# Side-chain choices for a minibinder against a Sphingomonas GAF domain protein

An arginine just inside the target's N-terminus is the landmark of this site, a long, positively charged side chain at one end of a helical surface lined with leucine, valine, alanine and glycine. The target is a GAF domain-containing protein from Sphingomonas, and the binder is a 68-residue minibinder that lays two helices against that surface.

Target sequence: MPQRGLLNRRVRLAHTLGLLSAASDATDAVAILRDHARVIAASDGVTVVRREGDEVAYVAEDAISPLWTGQRFPMARCISGLAIMAGKPILIPDIRNDSRVPMNAYLATFVQSMAMFPIGRAAAIGAYWKHAGPIDPVTVELMPELAAAAREIFDPSAPEVRAAG

Starting design: SDDEENERIVREHRGIKALMEALVREFRSNPRYRRNHARTFREAKRLFEAFDRRFRRFARRNVGDVDD

Predicted starting complex, target first:
Amino acid sequence: MPQRGLLNRRVRLAHTLGLLSAASDATDAVAILRDHARVIAASDGVTVVRREGDEVAYVAEDAISPLWTGQRFPMARCISGLAIMAGKPILIPDIRNDSRVPMNAYLATFVQSMAMFPIGRAAAIGAYWKHAGPIDPVTVELMPELAAAAREIFDPSAPEVRAAG
Amino acid sequence: SDDEENERIVREHRGIKALMEALVREFRSNPRYRRNHARTFREAKRLFEAFDRRFRRFARRNVGDVDD
Repeated sequence: MPQRGLLNRRVRLAHTLGLLSAASDATDAVAILRDHARVIAASDGVTVVRREGDEVAYVAEDAISPLWTGQRFPMARCISGLAIMAGKPILIPDIRNDSRVPMNAYLATFVQSMAMFPIGRAAAIGAYWKHAGPIDPVTVELMPELAAAAREIFDPSAPEVRAAG
Repeated sequence: SDDEENERIVREHRGIKALMEALVREFRSNPRYRRNHARTFREAKRLFEAFDRRFRRFARRNVGDVDD
């Protein structure tokens, strides 16, 4: 049979964009992302993160083991906050080799590599892998499209952010 | 076994087909979705149609016809 993994990720993305287009509020969008983003990212975990003032709140996750749901961090001290402030994705192929990573928060987790995809200036989707290495180019292609679709719910006053090309 | 593998293949196709059918309904009924995500929809549909053609050939030889 042909490459069903890539087909499944692209069909899931298209379906999830439809769900987000029909979603009523941010609570619905959080659940949609929690339920679908991990397949699209092809990751060992995802988080949904919301900006709340000068902090971010980790509000949902789907991962092989616990991450940070229910916790809050200052925006300047976490990758999700940095990505939201920068307005562009942050890719980290090896968390032990990137000085931006707050290692105390990562020591007890499976995470060895990650990518953070901001949703406007209001939220972010994190993707996490248990092995270090280059971030999957398909993940880098698909996840910004997912984040852009979610922006209208989480950050409706912000201009739409399109990936280059 | 061959029977277990064939059942797995049929389940996977059924799952992807169900997602694609839901996607087609959303595309038809949601103007914002059509306006903003037509390219993503067409890409997914193209890939699914190619997969579905190969699956139908497989099914005629091994498991019988599928929905359509």

All structures and outcomes here come from comparing computer predictions of the complex, and none is measured. Each candidate is one mutation of the incumbent, the best design up to that point.

At the start, the landmark arginine, target Arg4, forms a salt bridge with binder Glu12 and lies close to the like-charged binder Arg8. The binder's first helix also presents Ile16, Leu19, Leu23 and Glu26, while its second helix touches the target at intervals from binder Arg32 to Arg54.

## L19M

L19M is predicted to be tolerated, with no real change, so the incumbent stays. Binder Leu19, on the first helix, rests against target Val11 and His15. Methionine keeps both and also reaches target Arg12. The two side chains are hydrophobic and similar in size, which probably lets them do the same job.

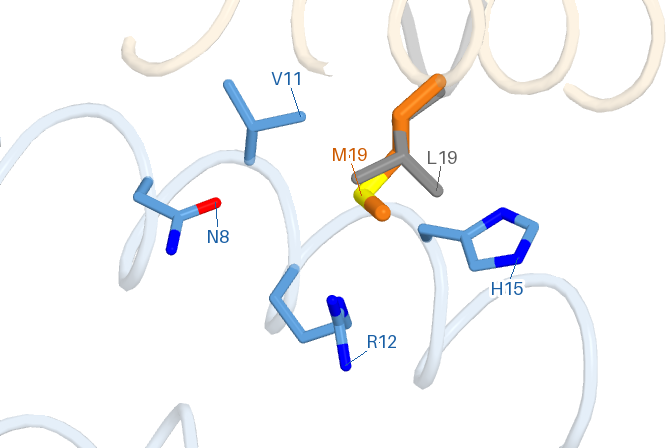
L19M, with the old side chain in gray, the new one in orange, and target Asn8, Val11, Arg12 and His15 in blue. Here and below, any dashes link polar atoms that lie close in one sampled model; only those that persist from model to model count as bonds in the text.

## Y33F

Y33F comes out ahead in the prediction and becomes the incumbent. On the binder's second helix, Tyr33 covers target Leu17 and Gly18 and hydrogen-bonds to the backbone of target Ala14. Phenylalanine loses that bond but keeps the packing. Burying a hydroxyl means stripping water from it, and here the hydrogen bond may not repay the cost.

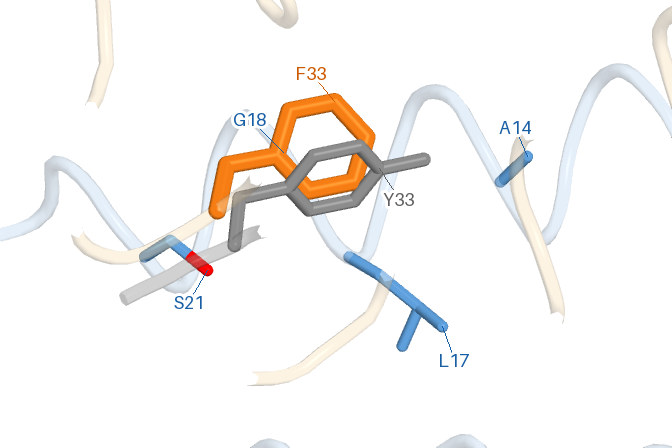
Y33F beside target Ala14, Leu17, Gly18 and Ser21.

## F33L

The calculation strongly disfavors F33L, and binder Phe33 is retained. The ring lies over target Leu17 and Gly18, whereas the leucine variant cannot be placed reliably on the target, leaving no new contacts to inspect. Glycine has no side chain, so a broad, flat ring plausibly covers that shallow spot better than a shorter, branched group.

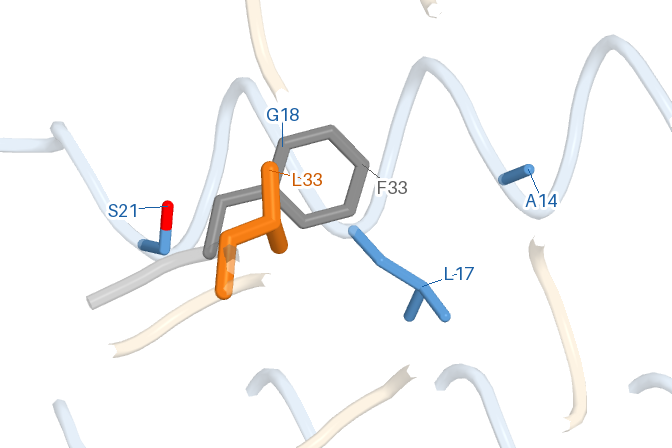
F33L with target Ala14, Leu17, Gly18 and Ser21.

## F51L

F51L comes out behind in the prediction and is dropped. Binder Phe51, farther along the second helix, touches target Arg4 and Leu7, and so does leucine. Since the partners are unchanged, the contacts do not explain the loss.

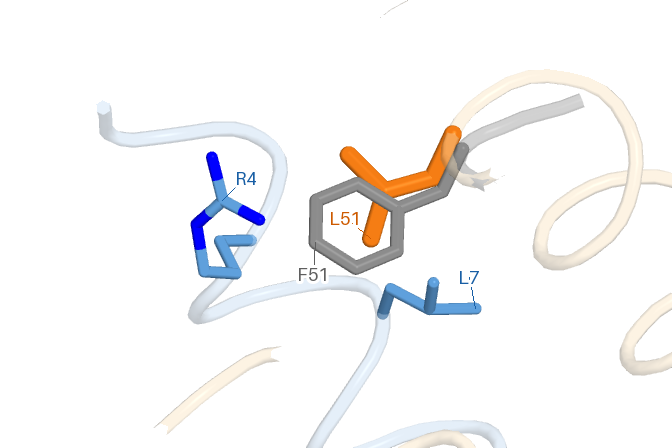
F51L next to target Arg4 and Leu7.

## L23F

L23F is predicted to be severely damaging and is not kept. Binder Leu23, on the first helix, sits against target Ala14 and His15, but with phenylalanine no dependable arrangement of the complex emerges. A small alanine lets helices approach closely, so there may be too little room for a ring.

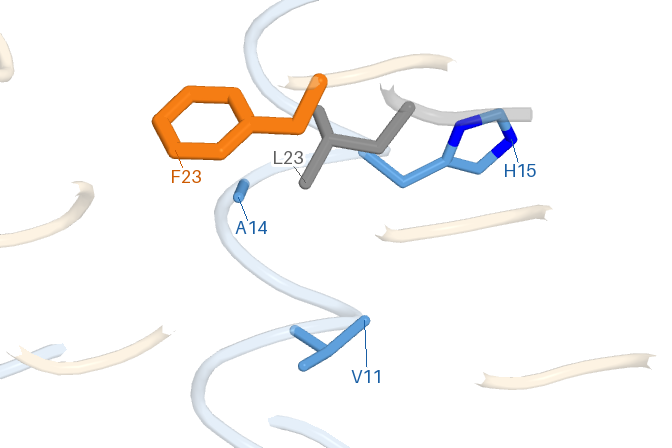
L23F near target Val11, Ala14 and His15.

## A44I

With A44I, the candidate falls far behind in the prediction, so the alanine stays. Binder Ala44 points from the second helix onto target Val11. The isoleucine variant has no trustworthy docked structure. A reasonable inference is that its larger, beta-branched side chain pushes apart surfaces that a methyl group allows to meet.

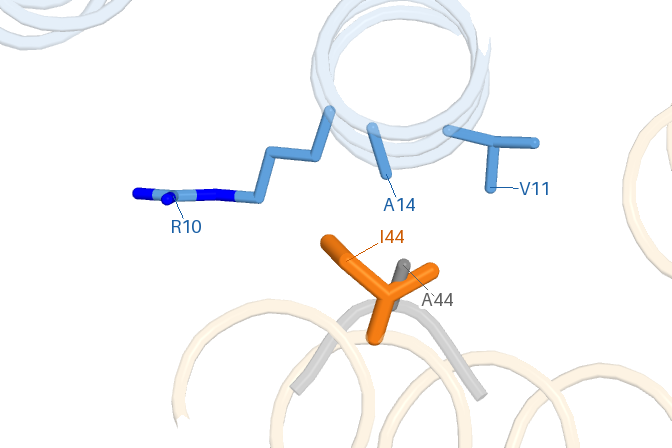
A44I alongside target Arg10, Val11 and Ala14.

## L47E

L47E is disfavored by the calculation, leaving the incumbent in place. Binder Leu47, on the second helix, leans on target Arg10. Glutamate makes a salt bridge with that arginine, and binder Phe48 picks up target Leu7. Arginine has a hydrocarbon stem as well as a charged tip, and nonpolar packing may be worth more here than a charge pair competing with water.

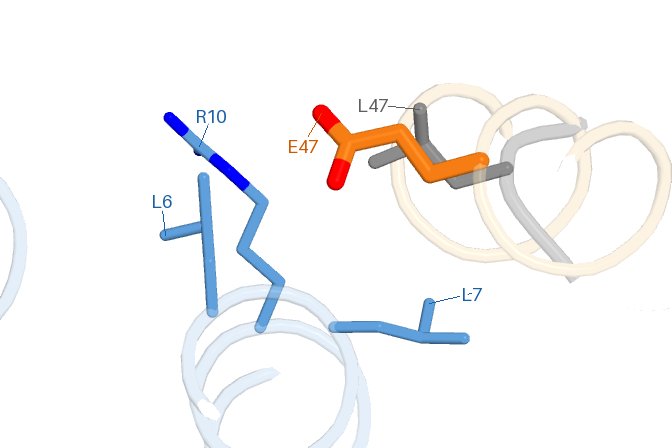
L47E with target Leu6, Leu7 and Arg10.

## L19Q

L19Q is predicted to be damaging and is set aside. In the incumbent, binder Leu19 spans target Val11, Arg12 and His15. Glutamine exchanges that packing for a hydrogen bond to target Asn8, while binder Phe48 gains contact with target Leu7. These additions apparently cannot make up for the lost hydrophobic cover.

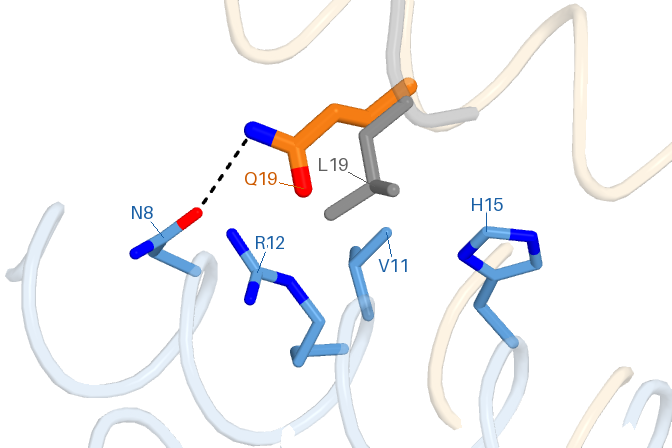
L19Q among target Asn8, Val11, Arg12 and His15.

## N30V

The calculation favors N30V, which joins Y33F in the incumbent. Binder Asn30, in the loop between the helices, only grazes target Gly18, Ser21 and Ala22. Valine settles against the serine and alanine. A compact nonpolar group seems to fit these small residues better than an amide that prefers to stay hydrated.

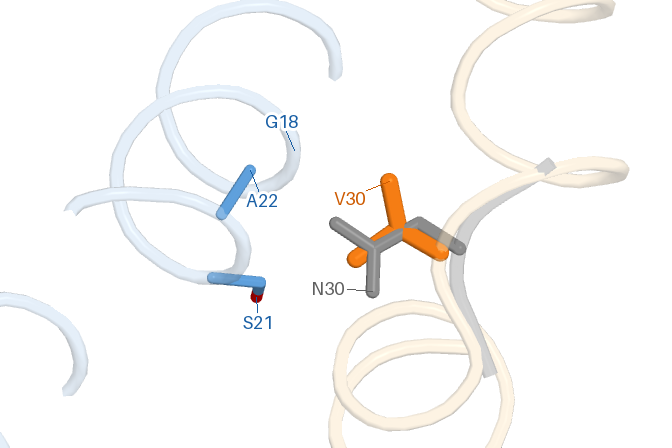
N30V beside target Gly18, Ser21 and Ala22.

## L23Y

L23Y comes out far behind in the prediction and is discarded. Binder Leu23 contacts target Ala14 in this incumbent, while the tyrosine variant's position on the target is too uncertain to interpret. Phenylalanine behaves the same way, suggesting that the trouble is aromatic bulk, with or without a hydroxyl.

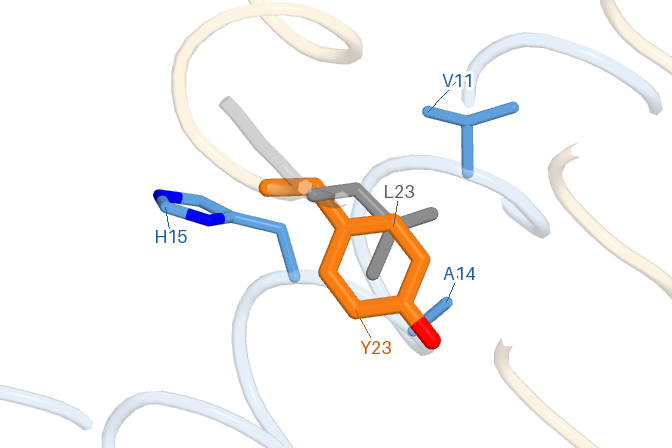
L23Y with target Val11, Ala14 and His15.

## L19A

L19A is disfavored by the calculation, so binder Leu19 remains. Where leucine reaches target Val11, Arg12 and His15, alanine just brushes the valine, although binder Thr40 gains a contact with target Leu13. Taken with the methionine and glutamine results, this suggests that the position needs both reach and hydrophobic character.

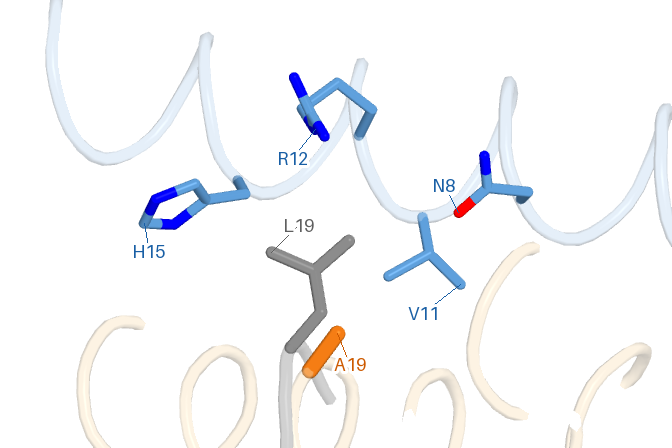
L19A near target Asn8, Val11, Arg12 and His15.

## F51D

F51D is predicted to be advantageous, making the incumbent Y33F+N30V+F51D. Just before this mutation, binder Phe51 touches only target Leu7. Aspartate keeps that contact, lies against target Arg4 and forms a salt bridge with it. Charge pairing is the likely benefit, since shrinking the side chain to an uncharged leucine has the opposite effect. Binder Thr40 also gains target Leu13, but it does so in the disfavored L19A too.

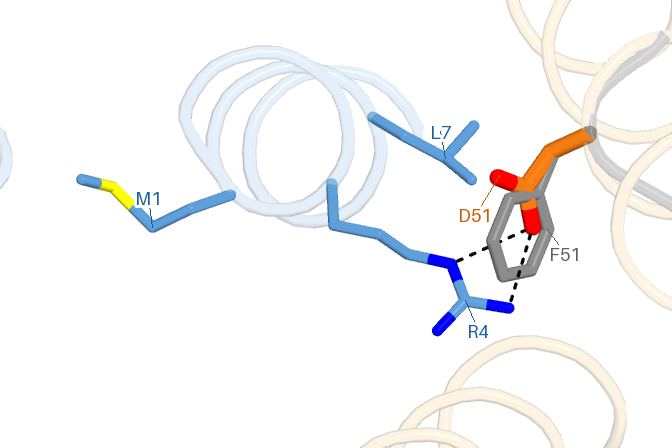
F51D alongside target Met1, Arg4 and Leu7.

## F55D

The prediction puts F55D behind the incumbent, and it is not carried forward. Binder Phe55, one helical turn beyond Asp51, makes only glancing contact with target Arg4, while aspartate forms a salt bridge to it. That arginine already pairs with binder Asp51, so another carboxylate may add little while repelling its neighbor. Aspartate also tends to weaken helices.

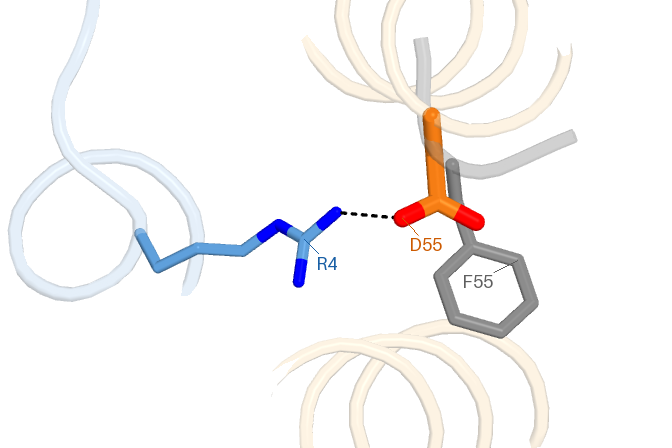
F55D next to target Arg4.

## L23T

L23T is favored by the calculation and enters the incumbent. Binder Leu23 touches only target Ala14 at this stage, whereas threonine meets both Ala14 and His15. Considering how poorly both aromatic replacements fare, the space is probably tight, and a shorter side chain may let the helices sit together more comfortably.

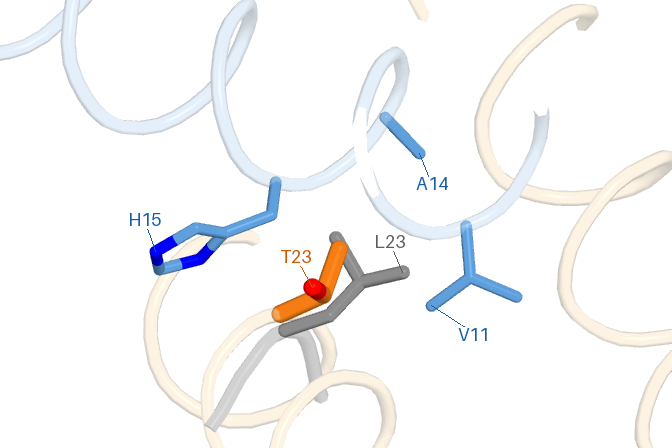
L23T beside target Val11, Ala14 and His15.

## L19W

L19W comes out about level in the prediction, and the incumbent keeps its leucine. Tryptophan retains target Arg12 and His15 but gives up target Val11 for target His36, while binder Glu26 gains packing against target His15. Binder position 19 appears to have room for a large ring, without any net reward for it.

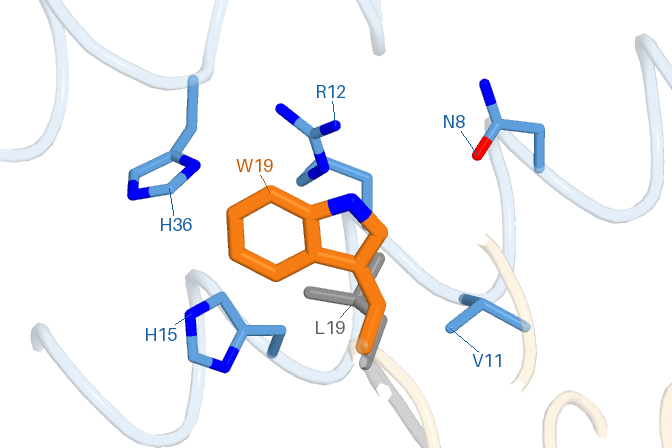
L19W with target Asn8, Val11, Arg12, His15 and His36.

## E26Q

The calculation is essentially indifferent to E26Q, so glutamate stays. Binder Glu26, on the first helix, hydrogen-bonds to target His15 and lies against target Gly18 and Leu19. Glutamine preserves the bond and the glycine contact but loses the target leucine, and binder Thr23 gains a hydrogen bond to the same histidine. The negative charge itself therefore seems dispensable.

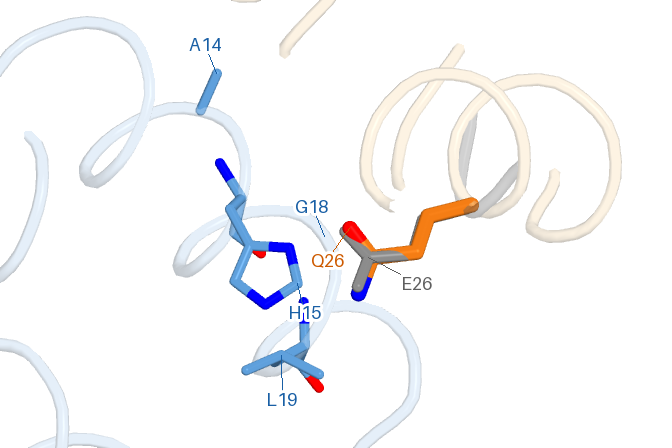
E26Q near target Ala14, His15, Gly18 and Leu19.

## V30L

V30L is predicted to be tolerated but does not displace the incumbent. Binder Val30 touches target Ser21 and Ala22, and leucine touches only the alanine. Either nonpolar side chain appears adequate in this loop, perhaps because both reach target Ala22.

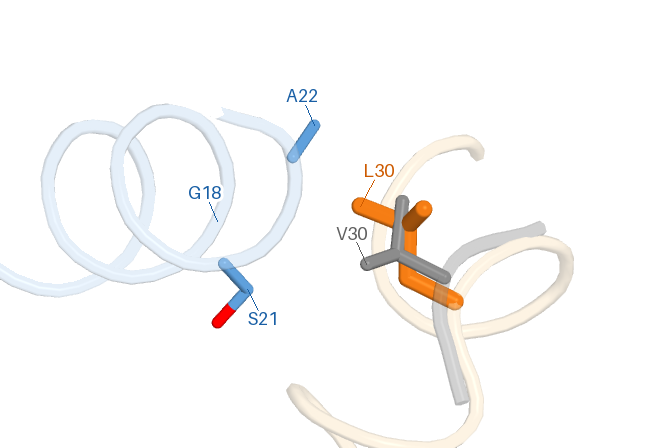
V30L alongside target Gly18, Ser21 and Ala22.

## L23T+N30V+Y33F+F51D

The best design overall carries L23T+N30V+Y33F+F51D. It comes out far ahead of the starting design in the prediction, and its interface is modelled with confidence.

Final design: SDDEENERIVREHRGIKALMEATVREFRSVPRFRRNHARTFREAKRLFEADDRRFRRFARRNVGDVDD

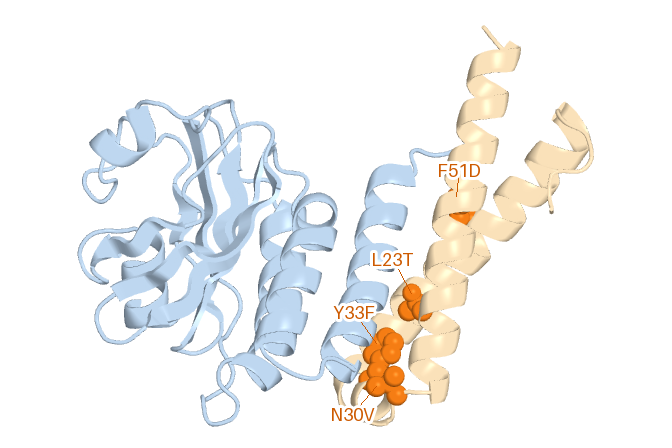
The whole final complex, with the target in pale blue, the binder in pale orange and the side chains of L23T+N30V+Y33F+F51D as orange spheres.

## What this target wants from a binder

The predictions favor a closely fitted, largely nonpolar center. Binder position 33 does best with phenylalanine over target Leu17 and Gly18. Binder position 19 needs a sizeable hydrophobic group near target Val11, Arg12 and His15, and leucine, methionine and tryptophan all serve. Small residues are preferred where the helices seem to approach closely: binder Thr23 against target Ala14, and binder Ala44 against target Val11.

Around that center, the calculation favors valine or leucine at binder position 30, leucine at 47 against target Arg10, and aspartate at 51 paired with target Arg4. Binder position 26 accepts glutamate or glutamine as a hydrogen-bond partner for target His15. Binder Ile16, Arg32, His37 and Thr40 are also part of the modelled interface, but their preferences are untested.

The choices to avoid, according to the predictions, are aromatic rings at binder position 23, isoleucine at 44, leucine at 33 or 51, alanine or glutamine at 19, glutamate at 47, and aspartate at 55 alongside Asp51. Several disfavored candidates gain a salt bridge or hydrogen bond, so weigh any new polar contact against the packing it replaces and the charges already nearby.